# A minibinder against a Vibrionaceae 4,5-dioxygenase

An arginine sits in a loop of this 4,5-dioxygenase from Vibrionaceae, offering a partner both a charged tip and a long stem to lie against. Further along come a histidine, two lysines and a valine-glycine-proline stretch, with a phenylalanine from a helix nearby. The binder is a 92-residue helical miniprotein.

Target sequence: MQLNENRQYPQNLHHHYHAHVYFDSSSAAFAQQLRESIHHQLGVEIGRFHRKKVGPHTMWSYQILFQKNNFDTVVNWLELQRKHLSILIHGVTGDDYLDHTDNAYWLGESVELDLSAFTASPKMT

Starting binder: RREEEEARYYLRWFIYESESSSGGYVPLSDAEYEAYYSYLYGVLLRYIRSVRRRRGSSSSSSLSSSERRELRRRYEEAAREFLRRVRRSRSQ

Computed backbone of the complex, before any changes:
């Protein structure tokens, strides 16, 4: 496999994106500070600060909604500011399984996702 | 308790589906969100308990498709009612 394949780095192939910032009880204070910085510096739509698992997310998290026209700005900013937090970035295409697999990218260490409620691709059945 | 775990599981996914929708829902404060979660948890738990009481305590099977549809209907009705109450109280 060639080293110049940039499959780890997010590519701007979609029109709509979500990012999910993951944290736990020990990192919650920083995650909250980061959420405020995202709001004030990027101005993107931000979801609730969840101190509970929601959907496929197996850690605490909040989501950020952004678009193709600000993808590079948002992704680069998040990488520079996230410190030790993991961030999932995925396309929003209408296919939840694909969006959390082939259309997903990670900043930092990946987090195990619970995909059990999503419909798998026919090729995978 | 198994019923409580089931209620949390379904609520976890119903909340996800609601938040992943790109528009239309009312933003909630932290306090409002905790009240929202607790209210909906109670709604789901009461239905799950009623199903299990009807089936008998020995059943360990998941909710049927029709029971899951009814659970979602109850969730949606309760969520709309809660959000309507929040909007009403903010206008006062």
């Amino acid at each position: 496999m060639q080293l110049n394949e940039n499959r780890q780095y997010p590519q701007n192939l979609h029109h709509h994106y979500h990012a999910h910032v993951y944290f736990d009880s020990s990192s919650a204070a920083f995650a909250q500070q980061l959420r405020e910085s995202i709001h004030h510096q990027l101005g993107v739509e931000i979801g609730r600060f969840h101190r509970k698992k929601v959907g496929p997310h197996t850690m605490w998290s909040y989501q950020i909604l952004f678009q193709k026209n600000n993808f590079d700005t948002v992704v680069n900013w998040l990488e520079l500011q996230r410190k030790h937090l993991s961030i999932l970035i995925h396309g929003v295409t209408g296919d939840d399984y694909l969006d959390h697999t082939d259309n997903a990218y990670w900043l930092g260490e990946s987090v195990e996702l619970d995909l059990s409620a999503f419909t798998a691709s026919p090729k995978m059945t | 308790r198994r019923e409580e775990e089931e209620a949390r599981y379904y609520l976890r996914w119903f909340i996800y589906e609601s938040e992943s929708s790109s528009g239309g829902y009312v933003p909630l404060s932290d306090a409002e969100y905790e009240a929202y979660y607790s209210y909906l948890y109670g709604v789901l738990l009461r239905y799950i308990r009623s199903v299990r009481r009807r089936r008998g305590s020995s059943s360990s099977s998941s909710l049927s498709s029709s029971e899951r549809r009814e659970l979602r209907r109850r969730y949606e009705e309760a969520a709309r009612e809660f959000l309507r109450r929040v909007r009403r109280s903010r206008s006062q």

All structures here are computed, and each change in binding reflects a model's assessment of the predicted interface, not a measurement. Every variant is built on the current lead, initially the starting design, and compared with it.

## The first helix

The first variant is Trp13→Phe/Gly23→Ala. The binder's Trp13 rests on the target's Gly55, Pro56, Ala117 and Phe118, while Gly23 is a loop residue with no lasting contact. Predicted affinity decreases relative to the current lead. Phe13 reaches the same residues and Ala23 grazes the target's Glu45. The binder's Tyr9 gains hydrogen bonds to Ser116 and Ala117, but its Glu19 loses packing on His50 and a backbone hydrogen bond with Gln63. The smaller ring may cover the patch less fully, though either replacement could be responsible.

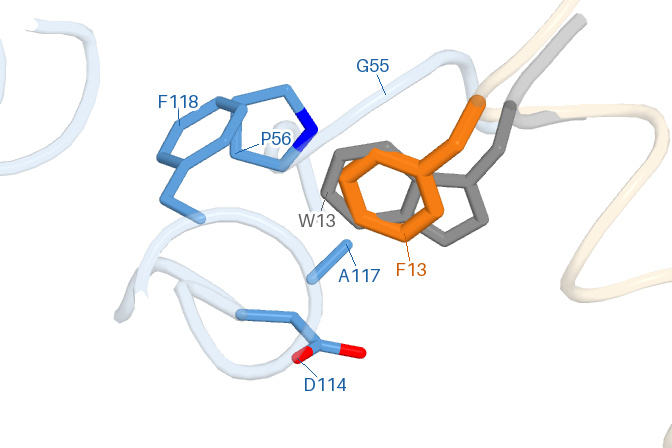
Trp13→Phe, with the old side chain in gray, the new one in orange, and target residues including Gly55, Pro56 and Phe118 in blue. These views use one predicted model apiece and draw its polar contacts as dashes; the text follows the consensus of the predictions, so the two can differ.

Trp13→Tyr/Ser20→Asn changes the same tryptophan along with a serine that brushes the target's His18 and Gln63. The binder bearing them is predicted to underperform the current lead. Tyr13 keeps the packing partners and hydrogen-bonds to the backbone of Gly55 and Asp114, while Asn20 remains peripheral. Despite further new hydrogen bonds, the binder's Arg12 stops packing on Gly55 and Glu19 suffers the same losses as before. Extra polar contacts may not compensate for a looser fit.

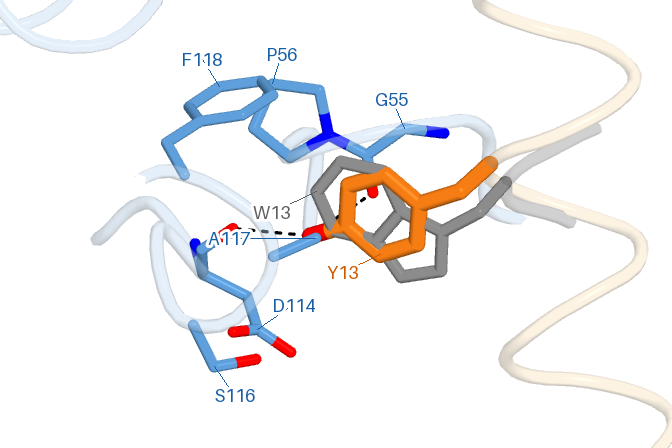
Trp13→Tyr beside the target's Gly55, Pro56, Asp114 and Phe118.

Next is Arg12→Trp/Tyr37→Phe. The binder's Arg12 lies along the target's Lys53, Val54 and Gly55, hydrogen-bonds to the Gly55 backbone and forms a salt bridge with Asp114. Tyr37, in the second helix, leans on the target's Lys52. In silico, the pair should lower affinity sharply. The model cannot place this binder with confidence, so there are no contacts to interpret. A rigid indole may crowd the target loop, but the lost hydroxyl at 37 is not tested separately.

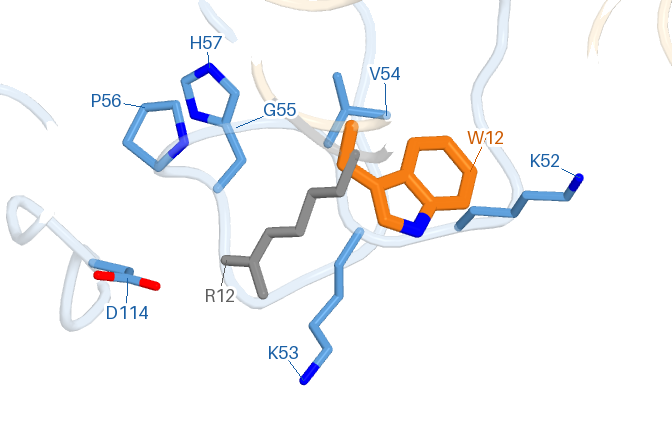
Arg12→Trp with the target's Lys52 to His57 and Asp114.

Glu19→Gln alters a binder residue that hydrogen-bonds with the target's His50, with the Arg48 backbone and, through a backbone bond, with Gln63. It also packs on His50. Computed affinity falls below that of the current lead. Gln19 keeps the His50 bond and rests on Gln63, but the bonds to Arg48 and Gln63 disappear. The two side chains are similar in size, so the carboxylate probably matters: it accepts hydrogen bonds at both oxygens and complements a basic loop.

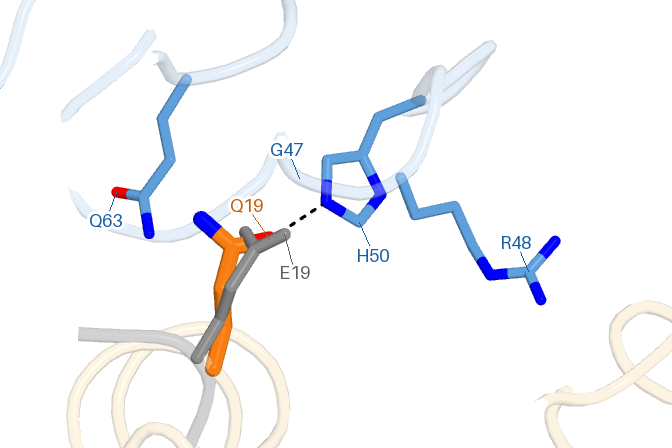
Glu19→Gln among the target's Gly47, Arg48, His50 and Gln63.

Arg12→Tyr/Tyr16→Ser replaces the arginine on the Lys53 to Gly55 stretch and a tyrosine covering the target's Gly55, Pro56 and Phe118. This binder is predicted to underperform the current lead by a wide margin. No reliable pose emerges. Serine cannot supply the surface of a ring at 16, and an aromatic at 12 may again be awkward, but the two effects cannot be separated.

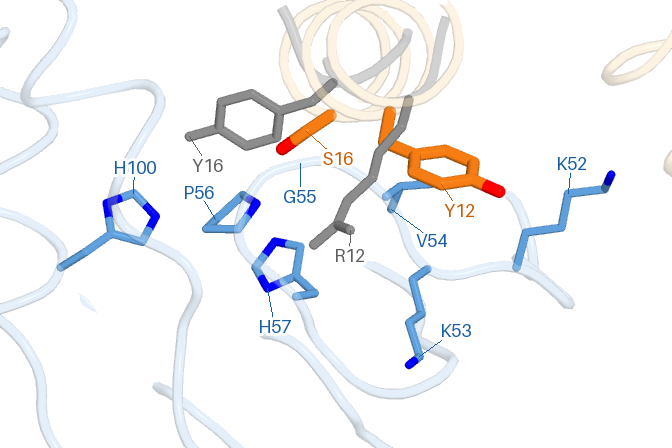
Arg12→Tyr/Tyr16→Ser with target residues including Val54, Gly55, Pro56 and His57.

Tyr16→Phe/Leu28→Asn removes the hydroxyl from that same ring and changes a binder loop leucine that only skims the target's Arg48. In silico, these replacements should lower affinity. Phe16 retains the tyrosine's partners and adds Val54, whereas Asn28 makes no steady contact. The binder's Tyr33 comes off Arg48, and Glu19 loses its backbone bond with Gln63. With the ring still seated, the cost may come from the Arg48 side of the interface.

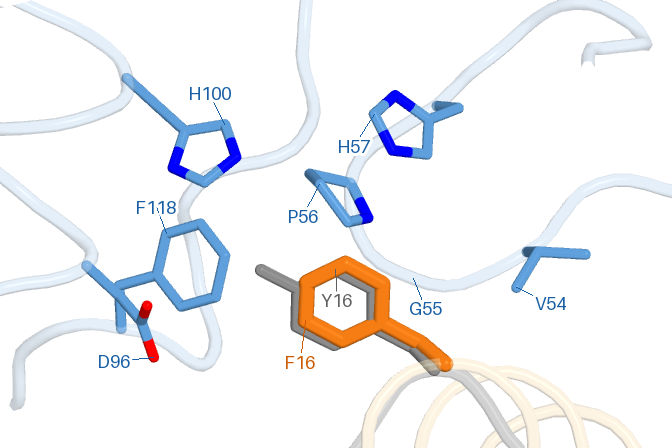
Tyr16→Phe near the target's Val54, Gly55, Pro56 and Phe118.

In Tyr9→Gln/Arg12→Met, the binder gives up a tyrosine in light contact with the target's Ser116 and Ala117, plus the arginine bonded to Gly55 and Asp114. Predicted affinity drops steeply relative to the current lead. Gln9 has no persistent partner, and Met12 only grazes Lys53, Val54 and Gly55. Even the backbone-to-backbone bond with Gly55 is gone, suggesting that this end of the helix has loosened, through either replacement or both.

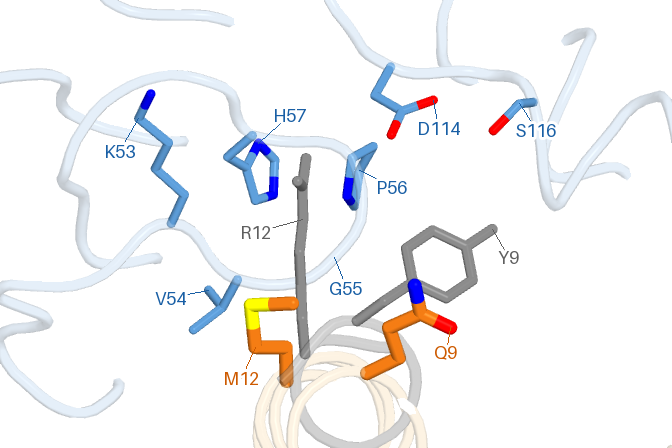
Tyr9→Gln/Arg12→Met with target residues including Lys53, Gly55, Asp114 and Ser116.

Trp13→Thr/Tyr37→Trp exchanges the binder's ring on Pro56, Ala117 and Phe118 for a small side chain, and enlarges the ring on Lys52. The resulting binder is expected to fall far short of the current lead. Its pose is too uncertain to read. Threonine offers little covering surface and is a poor helix former, which could explain the result, although added bulk at 37 may contribute.

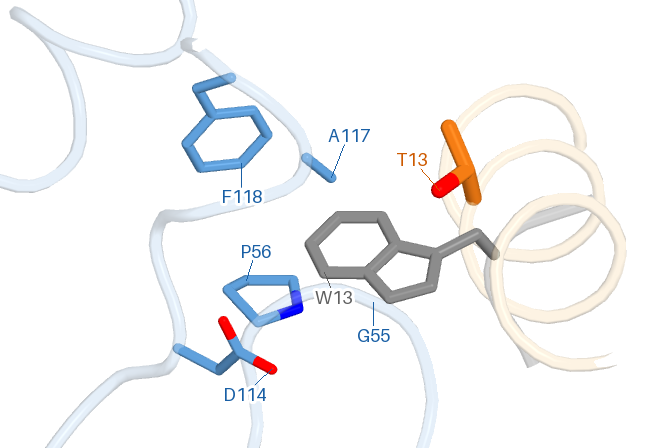
Trp13→Thr beside the target's Gly55, Pro56, Ala117 and Phe118.

Arg12→Leu changes only the arginine, with its packing along Lys53 to Gly55 and its salt bridge to Asp114. In silico, it should raise affinity, and this variant becomes the current lead. Leu12 packs on the target's Lys52 and Val54 and preserves the backbone-to-backbone bond with Gly55, while the binder's Tyr16 now also reaches Val54 and His57. The salt bridge is therefore dispensable in the model. A compact, branched side chain may settle here better than rings or flexible methionine, though those were tried only alongside other replacements.

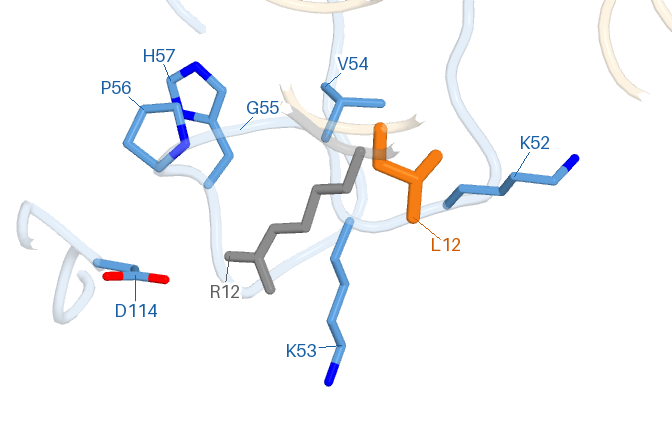
Arg12→Leu with the target's Lys52, Val54, Gly55 and Asp114.

## Around Arg48 and His50

Asp30→Gly removes a second-helix side chain that, in the current lead, forms a salt bridge with the target's Arg48. Predicted affinity roughly matches the current lead, and Asp30 stays. Gly30 makes no regular contact, but the binder's Val26 gains a backbone hydrogen bond with Arg48. That bond may offset the loss, or the salt bridge may be worth little, as is common for ion pairs exposed to water.

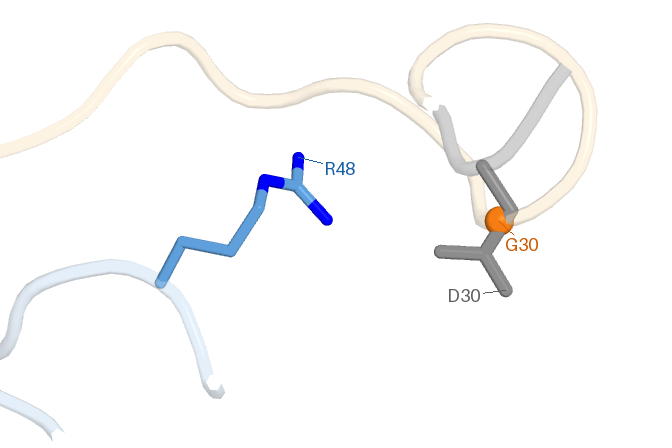
Asp30→Gly and the target's Arg48.

Ile15→Tyr enlarges a first-helix residue that makes only glancing contact with the target's His50. The binder bearing it is predicted to perform far below the current lead. The model finds no dependable pose, so the cause is uncertain. The longer ring could collide with the target or disturb the binder's own packing. Light contact evidently does not guarantee spare room.

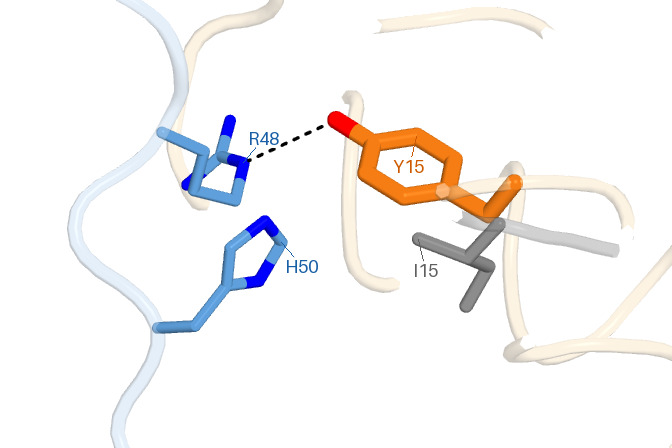
Ile15→Tyr near the target's Arg48 and His50.

Leu28→Asp puts a negative charge at a binder loop position that now makes a backbone hydrogen bond with Arg48. In silico, it should lower affinity. Asp28 keeps that bond but forms no salt bridge, and the binder's Tyr16 loses contact with Phe118. The local contacts do not explain the decline. Leucine may help shape the loop, which would also fit the earlier asparagine variant.

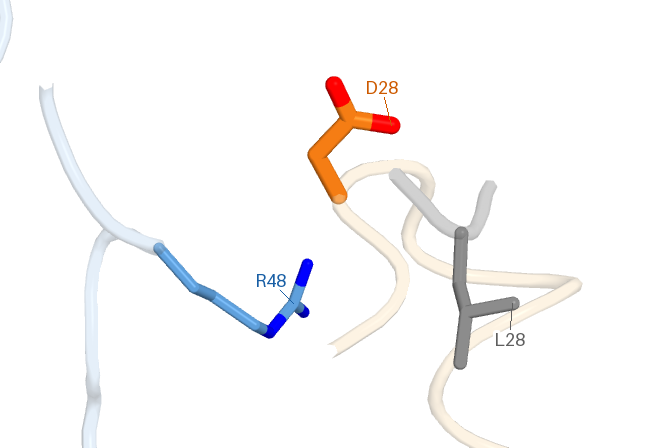
Leu28→Asp and the target's Arg48.

## The strand residues His18 and Gln63

Ser20→Gln/Ser65→Ala changes a binder serine that has a backbone hydrogen bond with the target's His18, and another in the third helix with no steady target contact. Predicted affinity increases, and both replacements pass into the current lead. Gln20 hydrogen-bonds to both His18 and Gln63, while Ala65 stays out of the interface. Glutamine's reach plausibly bridges a gap that the shorter asparagine did not. Alanine may also stabilize its helix, so neither replacement earns sole credit.

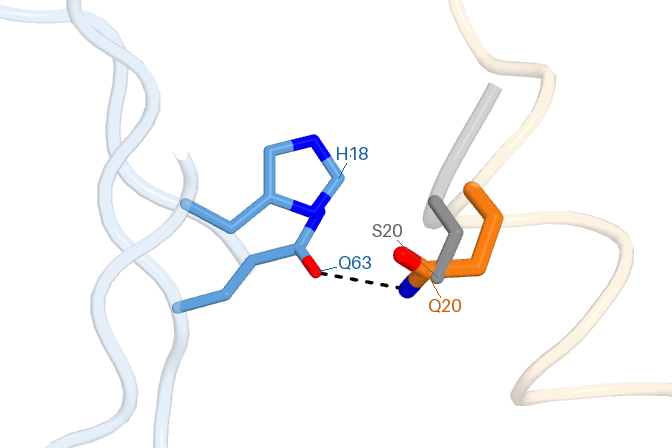
Ser20→Gln with the target's His18 and Gln63.

## The binder loop and second helix

Pro27→Ser/Tyr33→Phe replaces a loop proline that has no lasting target contact and a tyrosine that packs on Arg48. This binder is predicted to outperform the current lead and takes its place. Phe33 keeps the packing, and Ser27 just reaches Arg48. The binder's Tyr25 and Val26 both gain backbone hydrogen bonds with Arg48, and Tyr25 also settles against His50. Removing proline may free the loop to wrap around the arginine, though the lost hydroxyl at 33 could matter too.

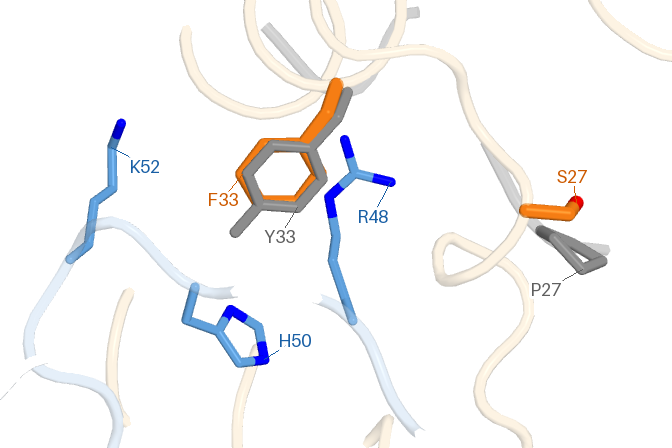
Pro27→Ser/Tyr33→Phe with the target's Arg48, His50 and Lys52.

Leu28→Ile/Asp30→Ser alters two of the binder's links to Arg48, the backbone bond at 28 and the salt bridge at 30. In silico, the pair should lower affinity substantially. Ile28 retains its bond, but Ser30 barely reaches the arginine. The binder's Val26 stops packing on Arg48, and its Glu34 loses a salt bridge with Lys52. Since glycine was tolerated at 30, isoleucine's branching next to the backbone may be distorting the loop. That tolerance came from an earlier lead, however, and Asp30 could matter more now.

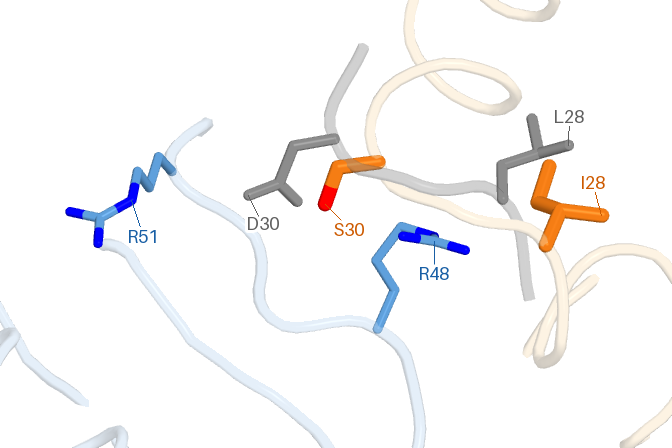
Leu28→Ile/Asp30→Ser near the target's Arg48 and Arg51.

Tyr25→Asn/Glu34→Arg replaces the binder ring lying on Arg48 and His50, at a position that also makes a backbone bond with Arg48, and the glutamate paired with Lys52. Computed affinity decreases greatly relative to the current lead. No trustworthy pose remains. Losing the ring and placing a positive charge near a lysine are both plausible causes.

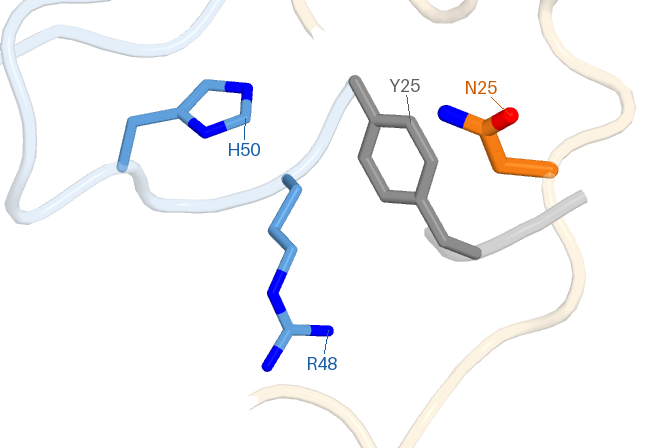
Tyr25→Asn, laid onto the earlier design's pose, with the target's Arg48 and His50.

## What the target wants

The best design carries Arg12→Leu/Ser20→Gln/Pro27→Ser/Tyr33→Phe/Ser65→Ala. It is predicted to bind far better than the starting design, with a confidently modelled interface.

Final binder: RREEEEARYYLLWFIYESEQSSGGYVSLSDAEFEAYYSYLYGVLLRYIRSVRRRRGSSSSSSLSASERRELRRRYEEAAREFLRRVRRSRSQ

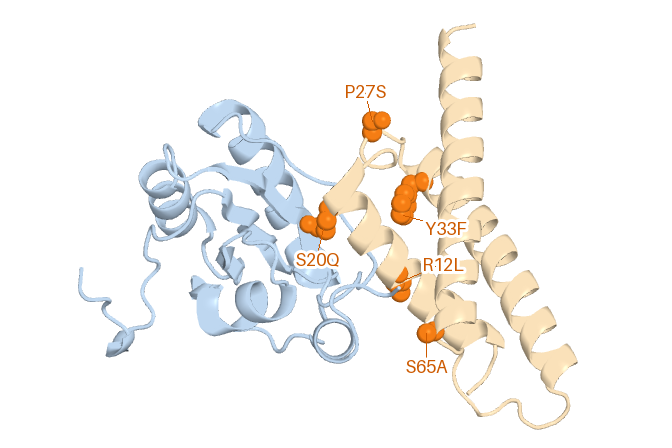
The whole final complex, with the target in pale blue, the binder in pale orange and the side chains that differ from the start as orange spheres.

The predictions favor nonpolar cover over the target's Val54, Gly55, Pro56 and Phe118. The binder supplies it with leucine at 12, which also holds Gly55 backbone to backbone, tryptophan at 13 and tyrosine at 16. Further along the helix, they favor glutamate at 19 for His50 and the Arg48 backbone, and a long polar side chain such as glutamine at 20 for His18 and Gln63.

The target's Arg48 is best served in these models by backbone hydrogen bonds with binder residues 25, 26, 28 and 29, flanked by rings at 25 and 33, with leucine kept at 28. Asp30 adds a salt bridge that was dispensable when removed alone. Glu34 and Tyr37 give the target's Lys52 an opposite charge and a ring to lie against.

The clearest things to avoid, each predicted to weaken binding on its own, are tyrosine at 15, neutral glutamine at 19 and aspartate at 28. Paired replacements also argue, less directly, against aromatics at 12, small side chains at 13, 16 or 25, and a positive charge at 34.